Biochemist: The target is a NUDIX domain-containing protein from Flavobacteriaceae, and the binder is a 73-residue minibinder.
Target sequence: MKRIPSSLIISSGVIIISHDKKILLIKPKGLAKGHFSLPKGMRNENECIKKTALRETFEEVGIELCLEDLGKQYVINYFNKNVLTKRVFCYLVKLTFEKEKKINLVLQKEEVDSCSFYEKEDALELVFWRFKELLKLDEIWS
Starting binder sequence: QPPPPETKERLQPYVDVVEATGTVSDAQLVEVIIILFDESRSDARRLVAEHGPEKRAMFIEIAQNLMKERANQ

The two are predicted to dock like this:
Amino acid sequence: MKRIPSSLIISSGVIIISHDKKILLIKPKGLAKGHFSLPKGMRNENECIKKTALRETFEEVGIELCLEDLGKQYVINYFNKNVLTKRVFCYLVKLTFEKEKKINLVLQKEEVDSCSFYEKEDALELVFWRFKELLKLDEIWS
Amino acid sequence: QPPPPETKERLQPYVDVVEATGTVSDAQLVEVIIILFDESRSDARRLVAEHGPEKRAMFIEIAQNLMKERANQ
């Protein structure tokens, strides 16, 4: 029976959907179409995965979320052959118009070239390939 | 789900360096991790800095396996 590697990467982030049904994506510094991503990052030691999502969202794009903003959890697993190498926890966050209006993006200069809301069709072309199946789920856009 | 061909093209130079020299630089490994895992640069650098030669070998092996995996489906 094969073991899960001791170096399993755990990351957490958010699927932020605007009131008019667009998704917030980051264009990472130095990368292009096919590598846009969610606000997310690696869990710190002894950090719960929900707090990781809140922390990384604030660090990368300056959006302050609270635990109550985090909705349904989605999980993306990365495998090498049959061995789990990374797991990404993604929390759905559906913005009201009032909360969206209060957002003031402050981008992490060394990590993020730009951050914008994209319509579904554009997002599917831009996003890192492992997230495409997640972004195809109708429920995240409803 | 197999990676798109563009991912293999982006990895190829780093796999070539490994095949020619037996290793890659820390900066090159950071790029490999970003391509494989969609990590931020700071997280990729943290992975390289916090984990010794064993983890370096693991990322290189993953990259090499990804380059070959479709041929063995």
């Amino acid at each position: 029976m094969k073991r899960i590697p001791s170096s399993l990467i755990i990351s957490s982030g958010v699927i932020i959907i605007s009131h008019d049904k667009k998704i917030l994506l980051i264009k990472p510094k130095g990368l292009a179409k096919g590598h846009f991503s969610l606000p997310k990052g690696m869990r710190n030691e002894n950090e719960c995965i929900k707090k990781t999502a809140l922390r990384e969202t604030f660090e990368e794009v300056g959006i302050e979320l609270c635990l109550e903003d985090l909705g349904k959890q989605y999980v993306i697993n990365y495998f090498n052959k049959n061995v789990l190498t990374k797991r990404v926890f993604c929390y759905l966050v559906k913005l009201t118009f009032e909360k969206e209006k209060k957002i003031n993006l402050v981008l992490q200069k060394e990590e993020v070239d730009s951050c914008s809301f994209y319509e579904k069709e554009d997002a599917l072309e831009l996003v890192f390939w492992r997230f495409k199946e997640l972004l195809k789920l109708d429920e995240i856009w409803s | 789900q197999p990676p798109p061909p563009e991912t293999k093209e982006r990895l190829q130079p780093y796999v070539d360096v490994v095949e020619a020299t037996g290793t890659v630089s820390d900066a090159q490994l950071v790029e490999v991790i970003i391509i494989l895992f969609d990590e931020s640069r700071s997280d990729a650098r943290r992975l390289v800095a916090e984990h010794g030669p064993e983890k370096r070998a693991m990322f290189i092996e993953i990259a090499q396996n990804l380059m070959k995996e479709r041929a063995n489906q």
Every structure and binding outcome we discuss is a computed estimate; none has been measured. The first step is R41H/R46Q, both on the binder's helix 3. Arg41 makes a backbone H-bond to the target's Glu111, while Arg46 lies against the target's Met42 and H-bonds to its Asn44. Could R41H/R46Q boost the avidity of the binder for the target?

Structural biologist: No, predicted binding stays level, so the starting design remains the incumbent. His41 keeps the backbone H-bond to Glu111. Gln46 still covers Met42 but loses Asn44, perhaps because it is shorter than arginine. That loss seems to cost little here.

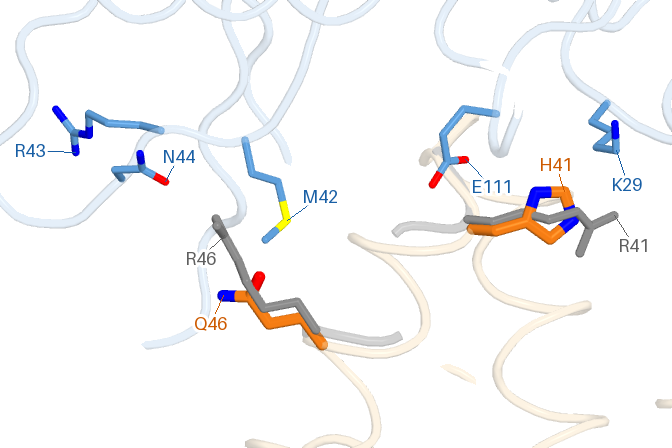
R41H/R46Q with the target's Lys29, Met42, Arg43, Asn44 and Glu111; old side chains are gray, new ones orange and target residues blue. Dashes in these pictures mark polar contacts in a single prediction; some don't hold up in repeat predictions, and the text doesn't count them.

Biochemist: Next is S40A, in the loop before helix 3. Ser40 only grazes the target's Glu60 and Glu111. Explain whether the S40A variant gains or loses affinity for the target compared with the incumbent.

Structural biologist: Neither; predicted affinity is conserved, and the incumbent stands. Ala40 grazes the same two glutamates. The serine's hydroxyl was making no H-bond to the target, so removing it probably gives up little.

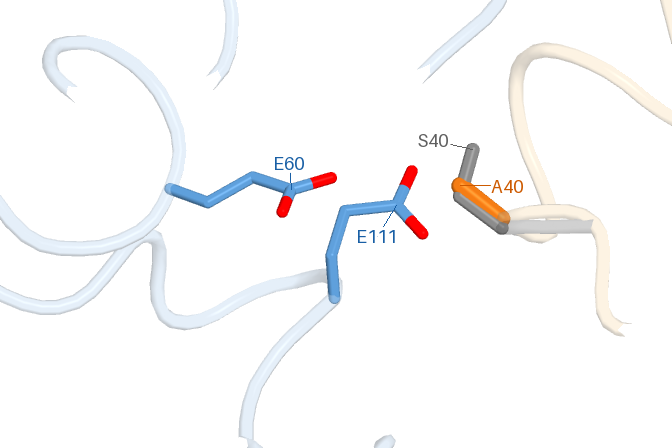
S40A beside the target's Glu60 and Glu111.

Biochemist: Now I34L/F37M, both on helix 2. Ile34 has slight contact with the target's Leu31. Phe37 packs against the target's Ile9, Tyr78, Thr85 and Lys86, and its backbone H-bonds to Lys86. Suppose someone swapped in I34L/F37M. Would that be an upgrade for binding?

Structural biologist: No, more of a wash by the predictions, and neither mutation is kept. Met37 holds on to Tyr78, Lys86 and the backbone H-bond, but drops Ile9 and Thr85. Leu34 lightly reaches the target's His35 as well as Leu31. Methionine is also greasy, which may be why the swap is tolerated.

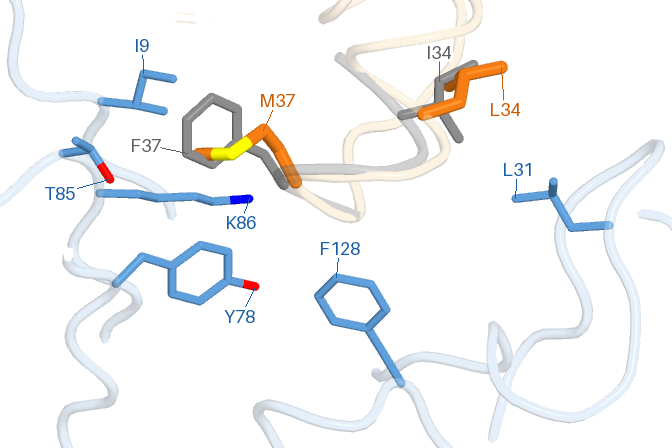
I34L/F37M with the target's Ile9, Leu31, Tyr78, Thr85, Lys86 and Phe128.

Biochemist: The next step pairs T7V, on helix 1, with D38N, in the loop after helix 2. Thr7 just brushes the target's Trp129. Asp38 is busier: it H-bonds to the target's Ser37, forms a salt bridge and a backbone H-bond with Lys40, and packs on Phe128. Could T7V/D38N boost the avidity of the binder for the target?

Structural biologist: Yes, it is predicted to boost binding, and both mutations enter the incumbent. Asn38 gives up the salt bridge, yet its side chain H-bonds to Ser37, Lys40 and the backbone of His35. The backbone H-bond to Lys40 and the Phe128 contact remain. Val7 touches His35 and Trp129 only lightly. The new H-bonds may help, but the two changes came together, so neither can claim the gain.

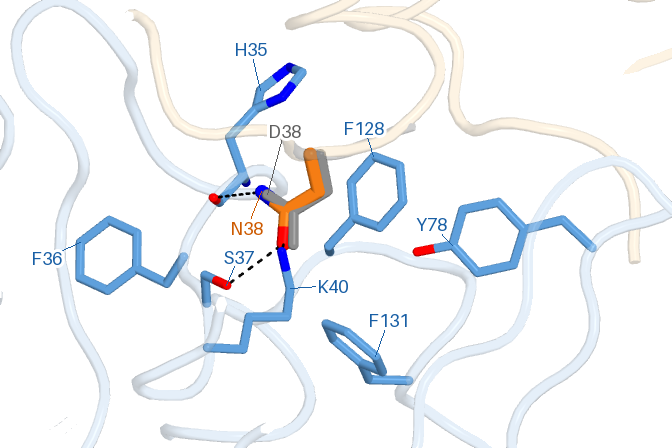
D38N with the target's His35, Phe36, Ser37, Lys40, Tyr78, Phe128 and Phe131.

Biochemist: M58Y is next, on helix 4, where Met58 sits against the target's Ser7. Explain whether the M58Y variant gains or loses affinity for the target compared with the incumbent.

Structural biologist: It gains affinity, according to the predictions, and Tyr58 is carried forward. It packs against the target's Ile4, Ser6 and Ser7, and its side chain H-bonds to the backbone of Ser7. A larger, aromatic side chain with a hydroxyl probably suits this mixed surface. The gain comes even though Asn38 loses its H-bond to Ser37.

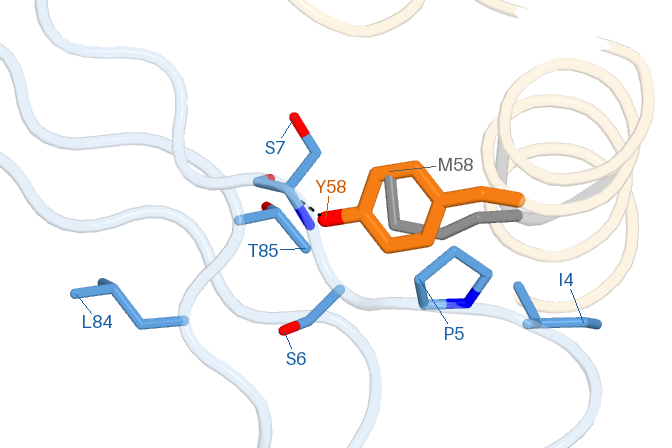
M58Y with the target's Ile4, Pro5, Ser6, Ser7, Leu84 and Thr85.

Biochemist: Then E54F/I62T, both on helix 4. Glu54 rests on the target's Pro5, and Ile62 covers the target's Asn80 and Thr85. Suppose someone swapped in E54F/I62T. Would that be an upgrade for binding?

Structural biologist: No, a large predicted downgrade, so both are dropped. Phe54 still rests on Pro5. Thr62 H-bonds to Asn80 but no longer reaches Thr85, and the binder's Phe37 loses Thr85 too. Threonine's smaller greasy surface may be part of the problem, though the pairing leaves the blame unassigned.

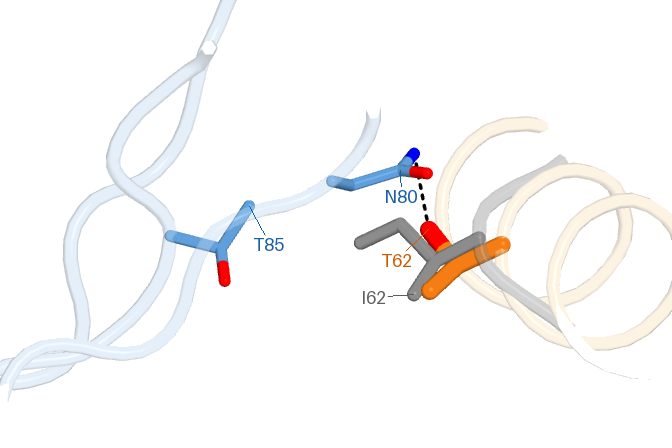
I62T with the target's Asn80 and Thr85.

Biochemist: E39Y moves to the loop after helix 2. Glu39 packs on the target's Met42 and forms a salt bridge with its Lys86. Could E39Y boost the avidity of the binder for the target?

Structural biologist: No, it is predicted to weaken binding by a wide margin, and Glu39 stays. Tyr39 packs on Ile9, Met42 and Lys86, so it touches more of the target. What it lacks is a negative charge to pair with Lys86, which is the likeliest cost.

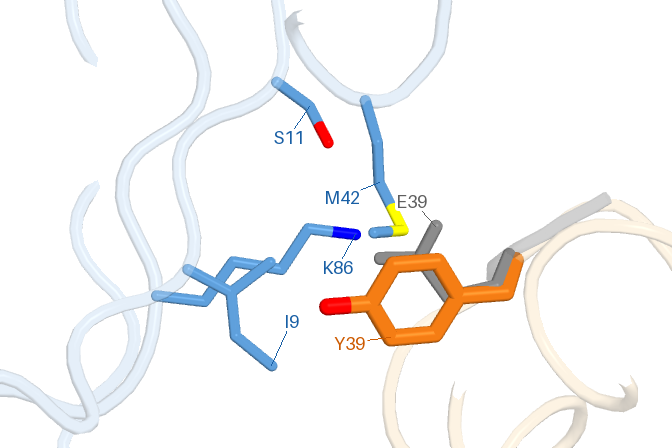
E39Y with the target's Ile9, Ser11, Met42 and Lys86.

Biochemist: Back to loop position 40 with S40I. Ser40 still has only marginal contact with the target's Glu60 and Glu111. Explain whether the S40I variant gains or loses affinity for the target compared with the incumbent.

Structural biologist: It loses affinity, and the predicted drop is large; Ser40 remains. The model doesn't settle on a trustworthy bound arrangement, so there are no new contacts to interpret. Since alanine was tolerated here, isoleucine's greasy bulk beside two acidic residues is a plausible culprit.

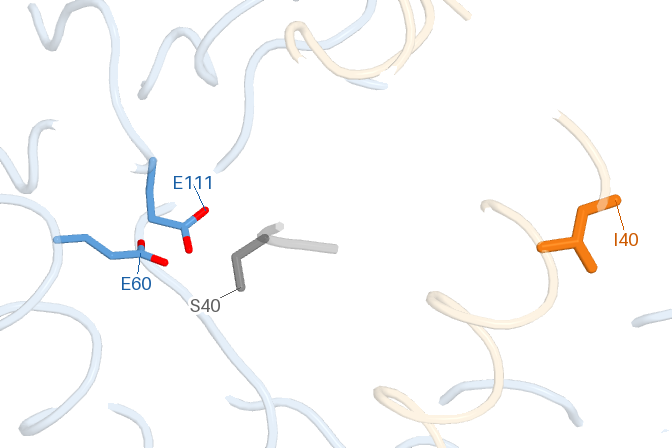
S40I laid onto the earlier design's pose, with the target's Glu60 and Glu111.

Biochemist: L36H is on helix 2. Leu36 makes light contact with the target's Tyr78, Phe128 and Trp129. Suppose someone swapped in L36H. Would that be an upgrade for binding?

Structural biologist: No, a downgrade in the predictions, so Leu36 stays. His36 lightly touches Tyr78, Phe128 and Arg130 instead. Histidine is more polar than leucine, which may hurt beside aromatic residues, but such a small shift in contacts doesn't really explain the loss.

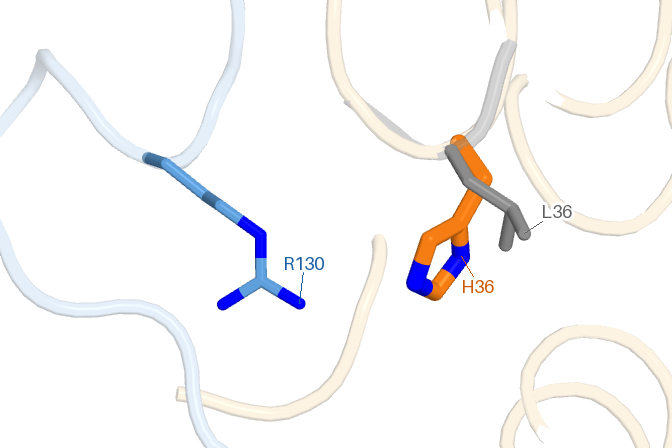
L36H with the target's Arg130.

Biochemist: N38H revisits the loop after helix 2. Asn38 now H-bonds through its side chain to Lys40 and the backbone of His35, makes a backbone H-bond to Lys40, and packs on Phe128, all on the target. Could N38H boost the avidity of the binder for the target?

Structural biologist: No, the prediction is a sharp drop in binding, and Asn38 is retained. His38 keeps the H-bond to the backbone of His35 and its own backbone H-bond to Lys40, and packs on His35, Ser37 and Phe128. It loses the side-chain H-bond to Lys40, and the binder's Leu66 comes away from Trp129. The bulkier ring probably fits less well than the compact amide.

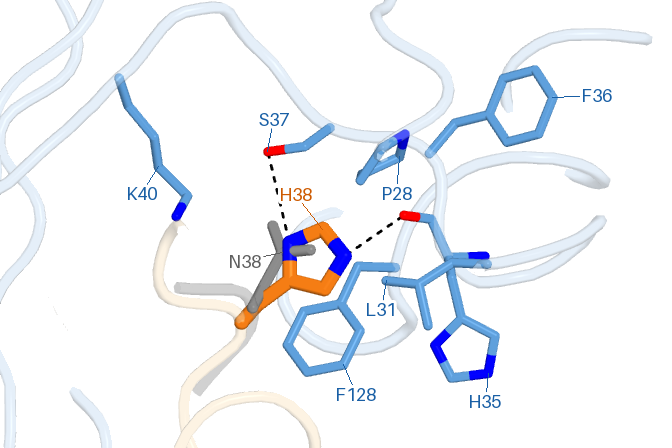
N38H with the target's Pro28, Leu31, His35, Phe36, Ser37, Lys40 and Phe128.

Biochemist: F37Y tests helix 2 again. Phe37 packs on the target's Ile9, Tyr78, Thr85 and Lys86, with a backbone H-bond to Lys86. Explain whether the F37Y variant gains or loses affinity for the target compared with the incumbent.

Structural biologist: It loses affinity, by prediction, and Phe37 stays. Tyr37 keeps Ile9, Tyr78, Lys86 and the backbone H-bond, and now H-bonds to Thr85. Elsewhere, Asn38 loses its H-bond to Lys40 and Ile62 leaves Thr85. An added polar hydroxyl may be a poor trade in a largely greasy contact.

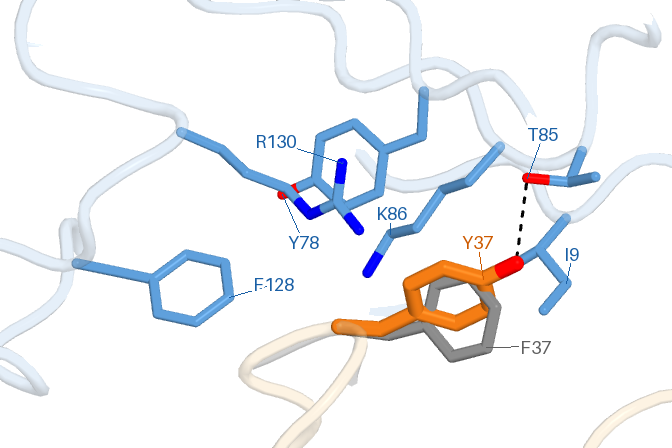
F37Y with the target's Ile9, Tyr78, Thr85, Lys86, Phe128 and Arg130.

Biochemist: F37Q is a more polar change at the same place, with the same Phe37 contacts at stake. Suppose someone swapped in F37Q. Would that be an upgrade for binding?

Structural biologist: No, a predicted downgrade, and Phe37 survives again. Gln37 makes backbone H-bonds to Tyr78 and Lys86 and packs on both, but abandons Ile9 and Thr85. The binder's Glu39 also loses Met42. Replacing a greasy ring with a polar chain likely weakens the packing.

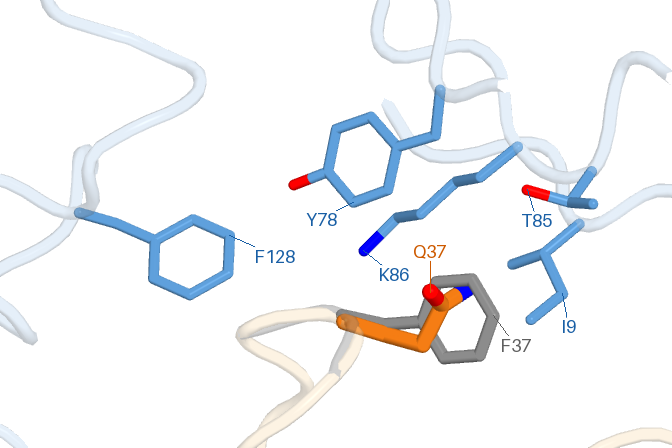
F37Q with the target's Ile9, Tyr78, Thr85, Lys86 and Phe128.

Biochemist: R10E reverses a charge on helix 1. Arg10 both H-bonds to and packs on the target's His35. Could R10E boost the avidity of the binder for the target?

Structural biologist: Yes, it is predicted to boost binding, and Glu10 joins the incumbent. It keeps both kinds of contact with His35, and Asn38 regains its H-bond to Ser37. An acid may be a better partner than arginine for a histidine, which can carry positive charge, but the contacts alone don't settle the reason.

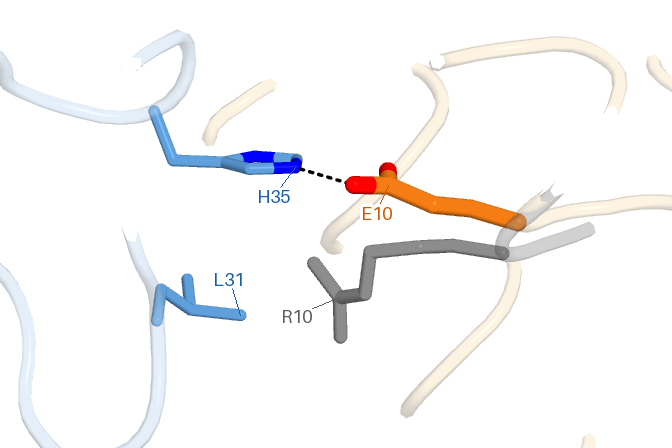
R10E with the target's Leu31 and His35.

Biochemist: L47F is on helix 3, where Leu47 packs on the target's Ile9 and Met42. Explain whether the L47F variant gains or loses affinity for the target compared with the incumbent.

Structural biologist: It loses affinity in the predictions, so Leu47 stays. Phe47 touches the same two residues, but the binder's Gln1 leaves Trp129 and its Arg46 leaves Met42. The larger ring may crowd its surroundings.

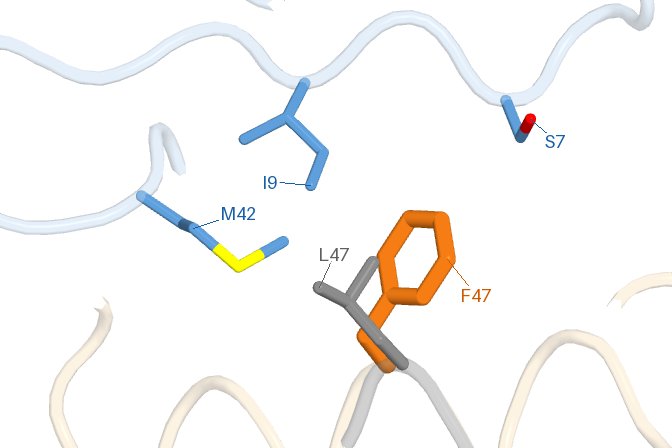
L47F with the target's Ser7, Ile9 and Met42.

Biochemist: E61Q removes a charge on helix 4. Glu61 has no steady contact with the target. Suppose someone swapped in E61Q. Would that be an upgrade for binding?

Structural biologist: No, more of a wash, as far as the model can tell, and Glu61 is kept. Gln61 has no steady contact either, so a small effect is unsurprising.

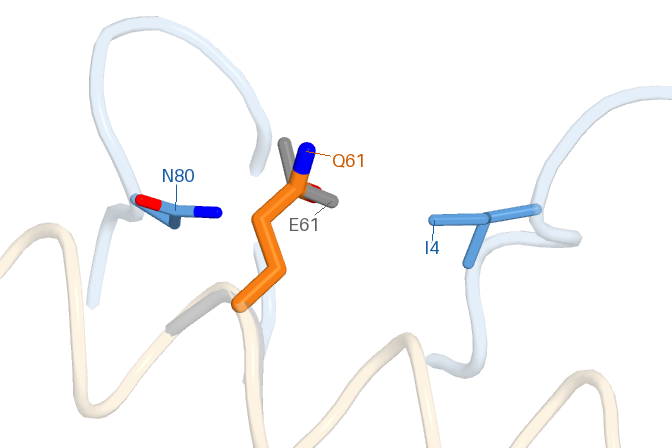
E61Q with the target's Ile4 and Asn80.

Biochemist: S42K is at helix 3. Ser42 H-bonds to the target's Glu111 through both its backbone and its side chain. Could S42K boost the avidity of the binder for the target?

Structural biologist: No, predicted binding stays level, and Ser42 remains. Lys42 keeps the backbone H-bond, loses the side-chain one, and forms a salt bridge with the target's Glu59. It also sits near the target's Arg55, so attraction and repulsion may roughly offset.

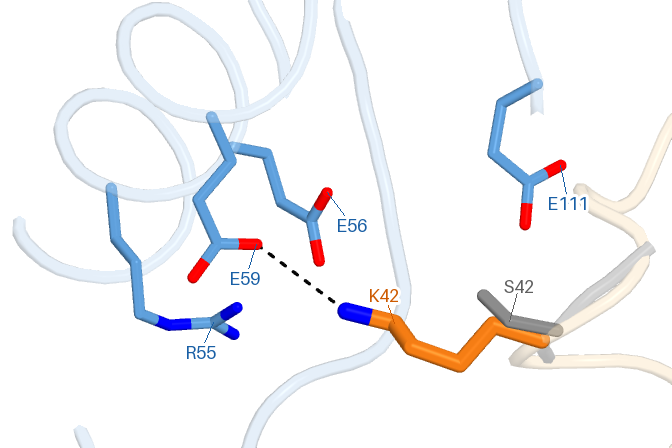
S42K with the target's Arg55, Glu56, Glu59 and Glu111.

Biochemist: E39K reverses the charge of Glu39, which packs on the target's Met42 and pairs with its Lys86. Explain whether the E39K variant gains or loses affinity for the target compared with the incumbent.

Structural biologist: It loses affinity, and the predicted loss is large, so Glu39 stays. Lys39 packs on Ile9 and Met42 and H-bonds to Ser11, but now places positive charge near Lys86. Repulsion in place of a salt bridge is the likely reason.

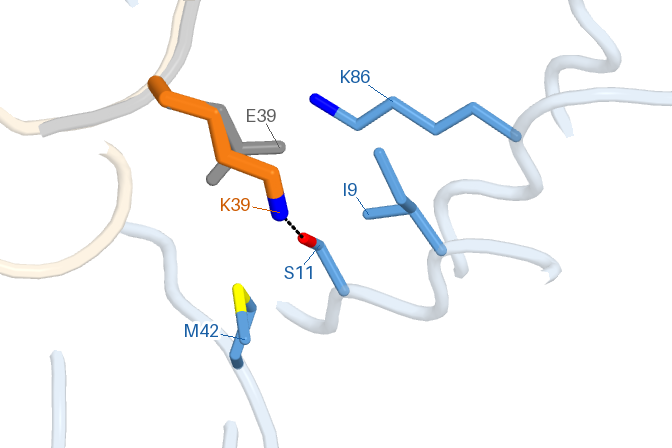
E39K with the target's Ile9, Ser11, Met42 and Lys86.

Biochemist: L36F returns to helix 2, where Leu36 now lightly touches the target's Tyr78, Phe128 and Arg130. Suppose someone swapped in L36F. Would that be an upgrade for binding?

Structural biologist: No, a predicted downgrade, and Leu36 holds. Phe36 grazes only Phe128 and Arg130. Glu39 loses Met42, and Ile62 loses Asn80 and Thr85, despite new H-bonds from the binder's Arg46, Glu54 and Lys55. The extra size may disturb the neighbors.

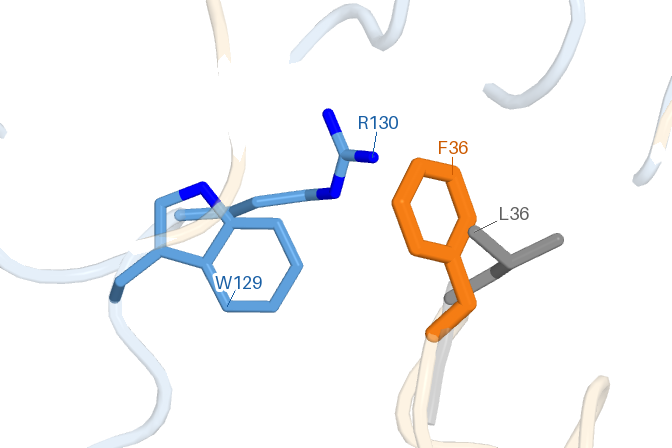
L36F with the target's Trp129 and Arg130.

Biochemist: E39Q/K55P joins the loop after helix 2 to helix 4. Glu39 has its Met42 packing and Lys86 salt bridge, while Lys55 packs on the target's Ser7. Could E39Q/K55P boost the avidity of the binder for the target?

Structural biologist: No, it is predicted to weaken binding, and neither mutation is kept. Gln39 H-bonds to Lys86 but loses the salt bridge and Met42. Pro55 has no steady contact, and Phe37 loses Ile9 and Thr85. Proline tends to disrupt helices, so either change could be responsible.

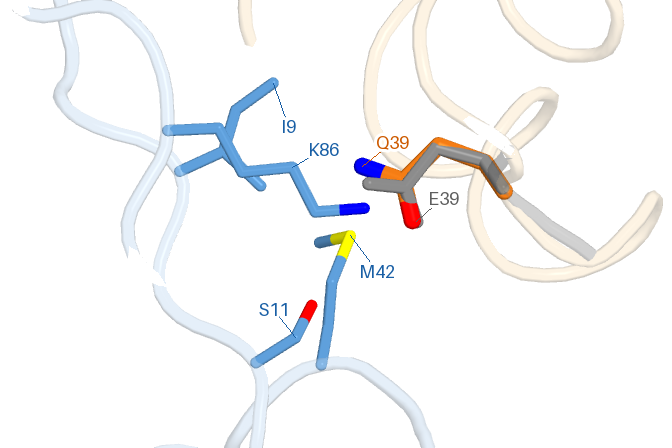
E39Q with the target's Ile9, Ser11, Met42 and Lys86.

Biochemist: Which design stands as the overall best?

Structural biologist: The one carrying T7V, R10E, D38N and M58Y, which is predicted to bind far better than the starting design.
Best design sequence: QPPPPEVKEELQPYVDVVEATGTVSDAQLVEVIIILFNESRSDARRLVAEHGPEKRAYFIEIAQNLMKERANQ

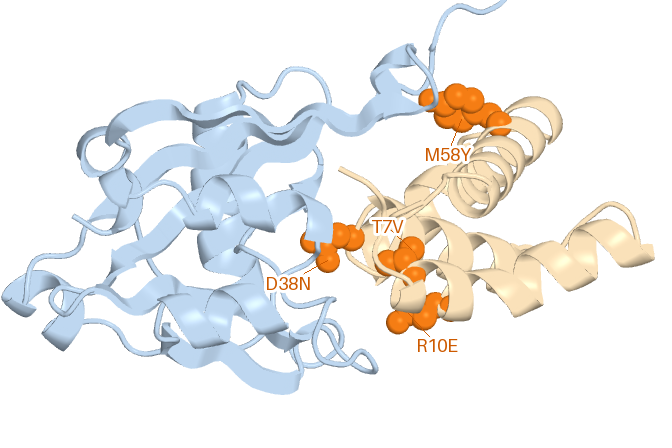
The whole complex, with the target pale blue, the binder pale orange and the side chains that differ from the start as orange spheres.

Biochemist: So what does this target want from a binder?

Structural biologist: The predictions favor a greasy center with well-placed polar contacts around it. At 37, phenylalanine is preferred over tyrosine and glutamine for covering Ile9, Tyr78, Thr85 and Lys86; methionine held level, but only alongside I34L. Leucine is favored at 47, against Ile9 and Met42, and at 36, where both histidine and phenylalanine do worse.

Position 39 wants a negative charge facing Lys86. Tyrosine and lysine are both costly there, and glutamine also falls short, though only tested with K55P. Position 38 favors a compact side chain that can H-bond around His35, Ser37 and Lys40; asparagine arrived with T7V, so its own share is uncertain, but histidine is clearly disfavored.

Glutamate at 10 suits His35, and tyrosine at 58 is favored near Ser7, although that contact isn't among the confident ones in the best design's model. Keep position 40 small: alanine is tolerated, isoleucine is not. Positions 42 and 61 look more forgiving in the single changes tried. Above all, the predictions favor avoiding positive charge near Lys86, extra bulk at 36, 38, 40 or 47, and polar replacements for Phe37.